Our target was a DUF6471 domain-containing protein from Alphaproteobacteria: MPVDEKDWEEMVKNMLRAQMMLEGVSYAALADRLAELGIMDNELNLRNKVSRGRFTAVFFMQCMMALGADRLKMPASVEEAARKGGAQAIARAQGAEQ

We started from an antibody Fv, numbered here sequentially along each chain: VH: QVQLQQSGPRLVRPSQTLSLTCAISGDSVTGINVAWSWIRQSPSRGLEWLGRTLYVFLLINDYAVSVKSRITVNPDTSRNQFTLQLNSVTPEDTALYYCARETFDLLAFDIWGQGTLVTVSS VL: QSALTQPASVSGSPGQSITISCTGTSSEVENLKSVSWYQQHPDKAPKVLLYEDSKRASGVSSRFSGSKSGNTASLTISGLQAEDQADYHCSSFAKNRVIVFGGGTKLTVL

All the structures and binding effects were computed rather than measured, and could be mistaken.

Let's begin with how this antibody sat. Heavy CDR-H2 lay along the target helix running through Asn14, Met15, Ala18 and Leu22. From CDR-H3, heavy Phe104 and Leu107 gathered around target Met21, while light Phe93 and Arg97 met the target at Gly24 and Leu22, where the helix gave way to a loop. Each variant was compared with its parent, the best design up to that point.

## Heavy Arg52Pro and light Ser34Leu

The variant with heavy Arg52Pro and light Ser34Leu was predicted to perform far worse than the parent. Heavy Arg52 had only grazed target Met21 and Leu22, and light Ser34 had brushed target Gly24. No reliable pose emerged, so we can only guess that proline distorted CDR-H2 or leucine crowded the interface.

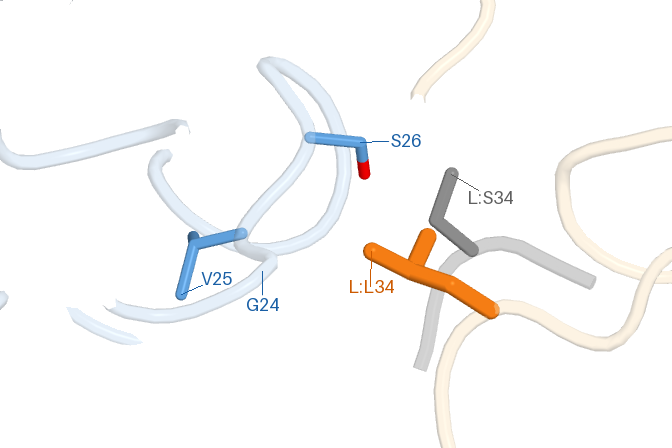
Light Ser34Leu is shown by target Gly24, Val25 and Ser26, with the old side chain gray, the new one orange and the target blue. Here and below, any dashes link polar atoms that lie close in one sampled model; the discussion ignores those that don't recur across predictions.

## Heavy Leu59Trp

Relative to the parent, heavy Leu59Trp made the modelled interaction stronger, and it was carried forward. This CDR-H2 leucine had rested on target Ile90 and Gln94, yet tryptophan found no lasting partner, and heavy Thr30 and Tyr55 lost contacts too. The contacts did not explain the gain.

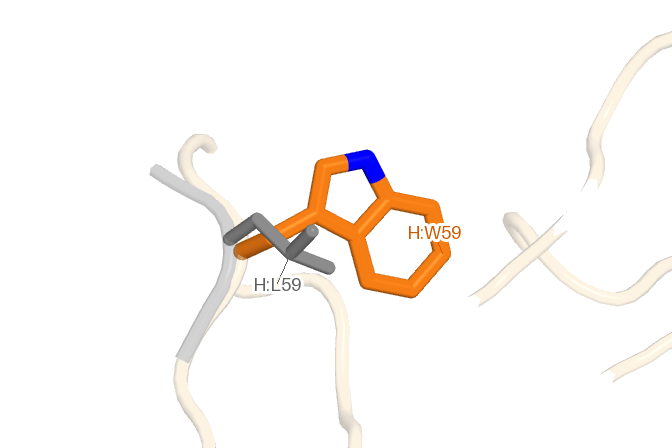
Heavy Leu59Trp is shown with the old binder laid onto the new pose and no target residue near enough to draw.

## Heavy Phe57Leu and light Phe93Tyr

With heavy Phe57Leu and light Phe93Tyr, predicted binding came out far weaker than for the parent. Heavy residue 57 still met target Met15, Pro75 and Ala81, and light residue 93 still met target Gly24. Perhaps leucine filled its hydrophobic patch less fully, or the added hydroxyl fitted poorly.

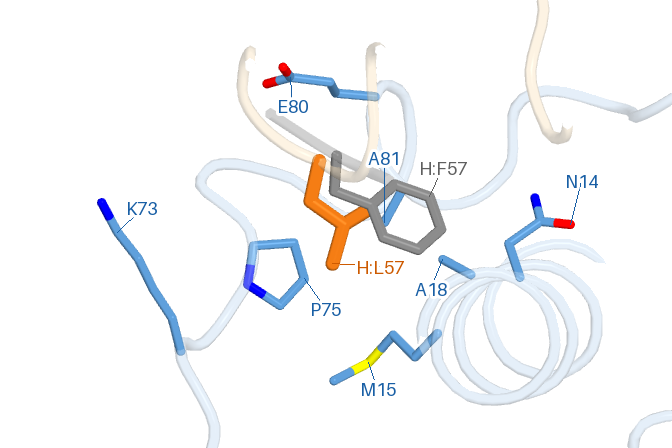
Heavy Phe57Leu appears among target residues including Met15, Pro75 and Ala81.

## Heavy Arg52Phe and light Phe93Tyr

The binder was altered by heavy Arg52Phe and light Phe93Tyr. Its computed grip loosened greatly, and it could not be placed with confidence. In the parent, heavy Arg52 hydrogen-bonded to the backbone of target Leu22, which a phenylalanine side chain cannot do. The light change, beside target Gly24, may also have contributed.

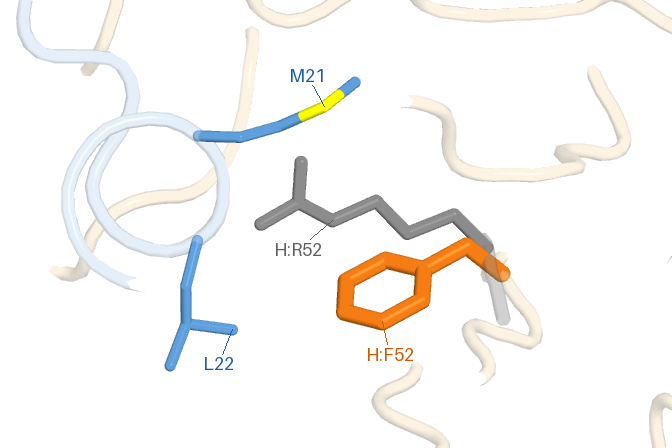
Heavy Arg52Phe is shown near target Met21 and Leu22, with the variant laid onto the parent's pose.

## Heavy Tyr55Arg

With heavy Tyr55Arg introduced, predicted affinity fell sharply. The tyrosine's hydrogen bond to target Glu80 became a salt bridge, which might sound like a good trade. But the pose shifted, suggesting that the charge pair could not make up for the way the ring had seated CDR-H2.

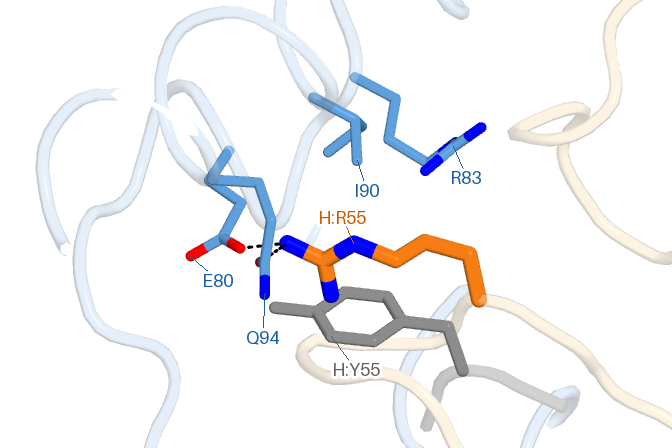
Heavy Tyr55Arg appears with target Glu80, Arg83, Ile90 and Gln94.

## Heavy Leu58Tyr and light Ser34Ala

When heavy Leu58Tyr and light Ser34Ala went in, predicted affinity rose, and both were kept. Tyrosine lay against target Lys73 as leucine had, possibly offering a broader face to the lysine's carbon chain. In CDR-L1, alanine just reached target Gly24, where serine had made no steady contact. Heavy Arg52 and Leu54 also gained packing on target Leu22 and Met21. Neither change could be credited alone.

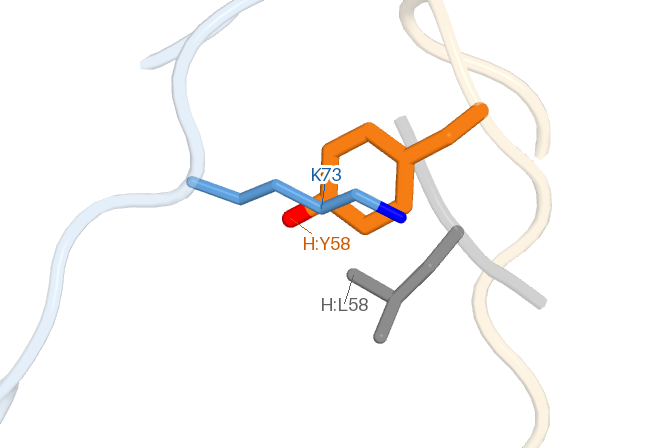
Heavy Leu58Tyr is shown beside target Lys73.

## Heavy Arg52Ser and light Phe93Thr

The variant with heavy Arg52Ser and light Phe93Thr performed far worse than its new parent in the prediction. Serine lost both the hydrogen bond and the packing at target Leu22, while threonine kept target Gly24 but let go of Glu23. Both replacements were probably too short to cover the end of the helix.

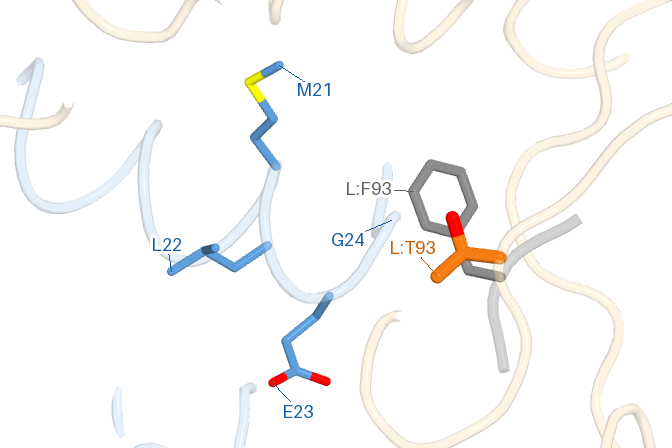
Light Phe93Thr appears with target Met21 through Gly24.

## Light Phe93Tyr

On its own, light Phe93Tyr made the modelled interaction weaker. The CDR-L3 ring stayed on target Gly24 but lost Glu23, and heavy Arg52 and Leu54 lost their recently gained packing. The hydroxyl apparently disturbed a close fit. The two earlier pairs containing this change fell further, hinting that their heavy changes also hurt, although their parent was different.

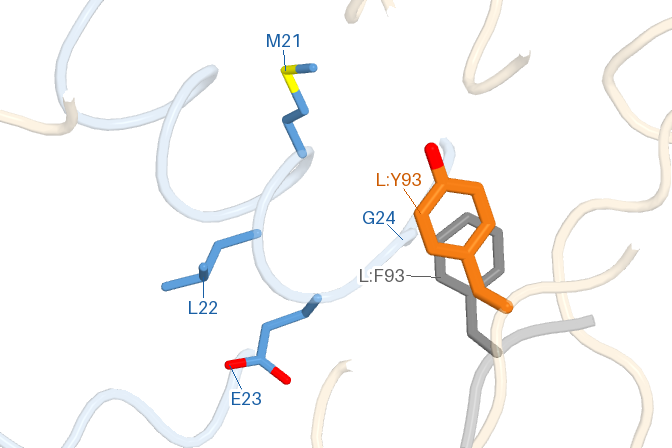
Light Phe93Tyr is shown against target Met21 through Gly24.

## Light Glu52Asn

With light Glu52Asn, predicted binding came out about equal, and the parent stayed. Both side chains merely skimmed target Ser26, so the charge at this CDR-L2 position seemed to matter little.

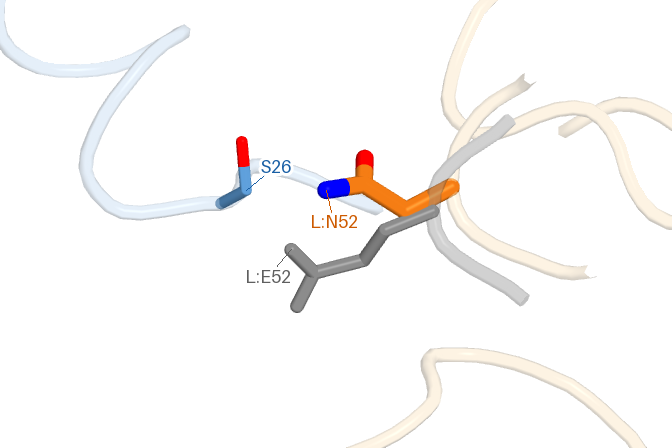
Light Glu52Asn appears next to target Ser26.

## Light Lys55Val and light Arg97Leu

The binder received light Lys55Val and light Arg97Leu. Its predicted hold was greatly loosened, with no dependable pose. Removing the lysine from near target Arg47 should have eased a repulsion. Light Arg97, however, had hydrogen-bonded to target Gln19, lain against Leu22 and formed a salt bridge with Glu23. Leucine could supply neither polar link, making it the likelier cause.

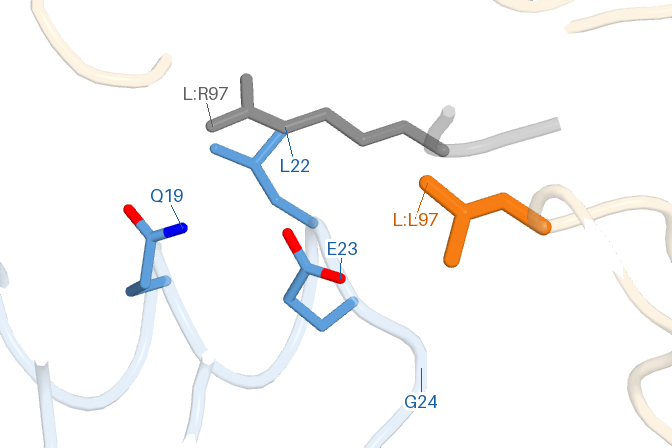
Light Arg97Leu is shown with target Gln19, Leu22, Glu23 and Gly24.

## Heavy Ile60Phe and heavy Phe104Arg

With heavy Ile60Phe and heavy Phe104Arg introduced, computed affinity fell steeply. Heavy residue 60 touched target Leu22 either way. Heavy Phe104 had nestled among target Arg17, Met20, Met21 and Tyr27, whereas arginine lost Met20 and Tyr27 and brought its positive charge close to Arg17. That mismatch plausibly did much of the damage.

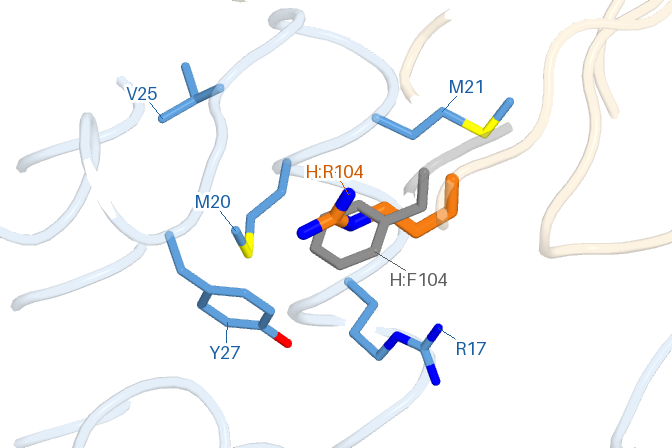
Heavy Phe104Arg appears among target Arg17, Met20, Met21, Val25 and Tyr27.

## Heavy Leu107Thr

When heavy Leu107Thr went in, predicted affinity fell. Leucine had spanned target Met21, Gly24, Val25 and Ser26, but threonine reached only Ser26. The shorter, more polar side chain seemed unable to bridge helix and loop.

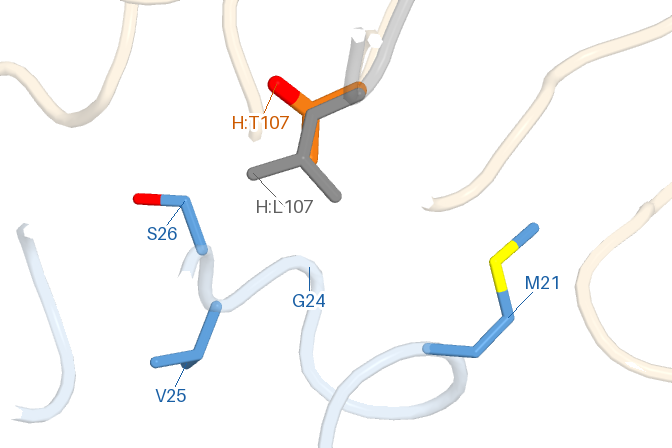
Heavy Leu107Thr is shown with target Met21, Gly24, Val25 and Ser26.

## Heavy Gly31Ser and heavy Ile32Asn

The variant with heavy Gly31Ser and heavy Ile32Asn was predicted to outperform the parent, and it took over that role. In CDR-H1, serine only brushed target Gly85 and Gly86, little more than glycine had. Asparagine gave up isoleucine's contacts with target Lys84 and Gly85, but stayed against Asn14 and added a hydrogen bond to it. Pairing two amides may have helped, though the changes were not separated.

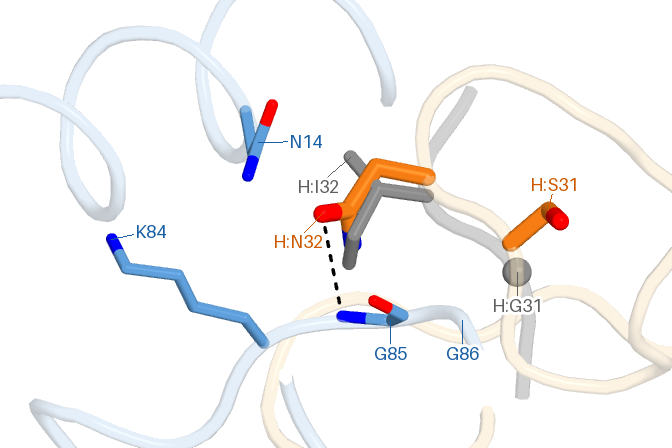
Heavy Ile32Asn and Gly31Ser appear with target Asn14, Lys84, Gly85 and Gly86.

## Heavy Asn32Ser

Heavy Asn32Ser left the modelled interaction about as strong as the parent's, so asparagine remained. Serine lost the packing against target Asn14 but preserved the hydrogen bond, suggesting that the bond mattered more than bulk.

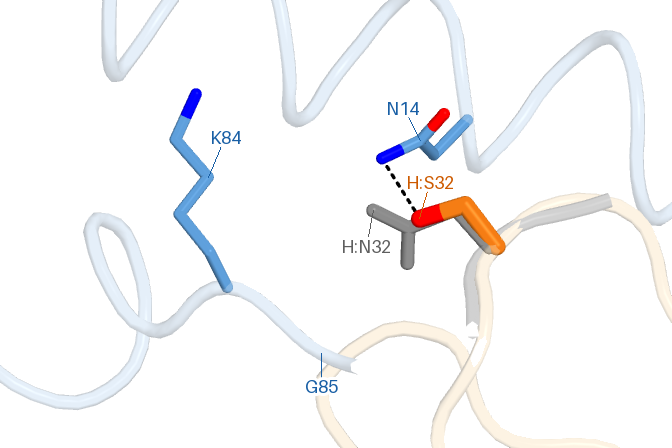
Heavy Asn32Ser is shown near target Asn14, Lys84 and Gly85.

## Heavy Glu102Trp and light Phe93Gln

With heavy Glu102Trp and light Phe93Gln, predicted binding came out far weaker. Tryptophan met target Met21 as glutamate had. Glutamine traded the ring's packing on target Glu23 and Gly24 for hydrogen bonds to the backbone of Leu22 and Glu23, while heavy Thr30, Val56 and Phe57 lost contacts elsewhere. The missing ring or the added bulk in CDR-H3 may have outweighed the new bonds.

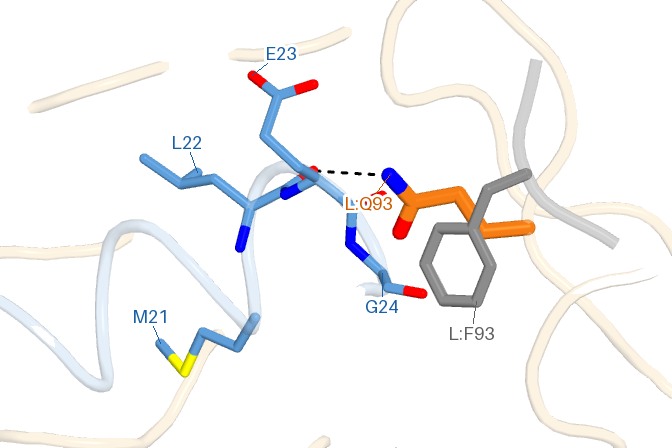
Light Phe93Gln appears with target Met21 through Gly24.

## The resulting design

The best design combined heavy Gly31Ser, Ile32Asn, Leu58Tyr and Leu59Trp with light Ser34Ala. It was predicted to bind far better than the start, through a confidently modelled interface.

Its sequence was: VH: QVQLQQSGPRLVRPSQTLSLTCAISGDSVTSNNVAWSWIRQSPSRGLEWLGRTLYVFYWINDYAVSVKSRITVNPDTSRNQFTLQLNSVTPEDTALYYCARETFDLLAFDIWGQGTLVTVSS VL: QSALTQPASVSGSPGQSITISCTGTSSEVENLKAVSWYQQHPDKAPKVLLYEDSKRASGVSSRFSGSKSGNTASLTISGLQAEDQADYHCSSFAKNRVIVFGGGTKLTVL

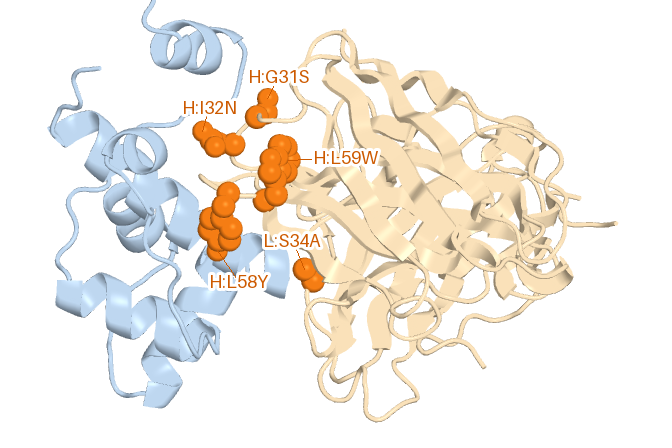
The whole complex is shown with the target pale blue, the binder pale orange and side chains differing from the start as orange spheres.

So what did this target want? The predictions favored hydrophobic cover around target Met21 and the following loop, with phenylalanine at heavy 104, leucine at heavy 107 and phenylalanine at light 93. Heavy Phe57 covered a second patch around target Met15 and Pro75, and heavy 55 did better as tyrosine than as arginine. Tryptophan was preferred at heavy 59, for reasons the contacts left open.

Mostly on the evidence of paired changes, they also favored arginine at heavy 52 for the backbone of target Leu22, arginine at light 97 for target Glu23, and a small hydrogen-bonding residue at heavy 32 for target Asn14. Heavy Tyr58 and light Ala34 were favored together. The predictions argued against shrinking the central hydrophobic residues, adding a hydroxyl to light Phe93, placing positive charge beside target Arg17, or giving up a well-seated ring for a new polar bond.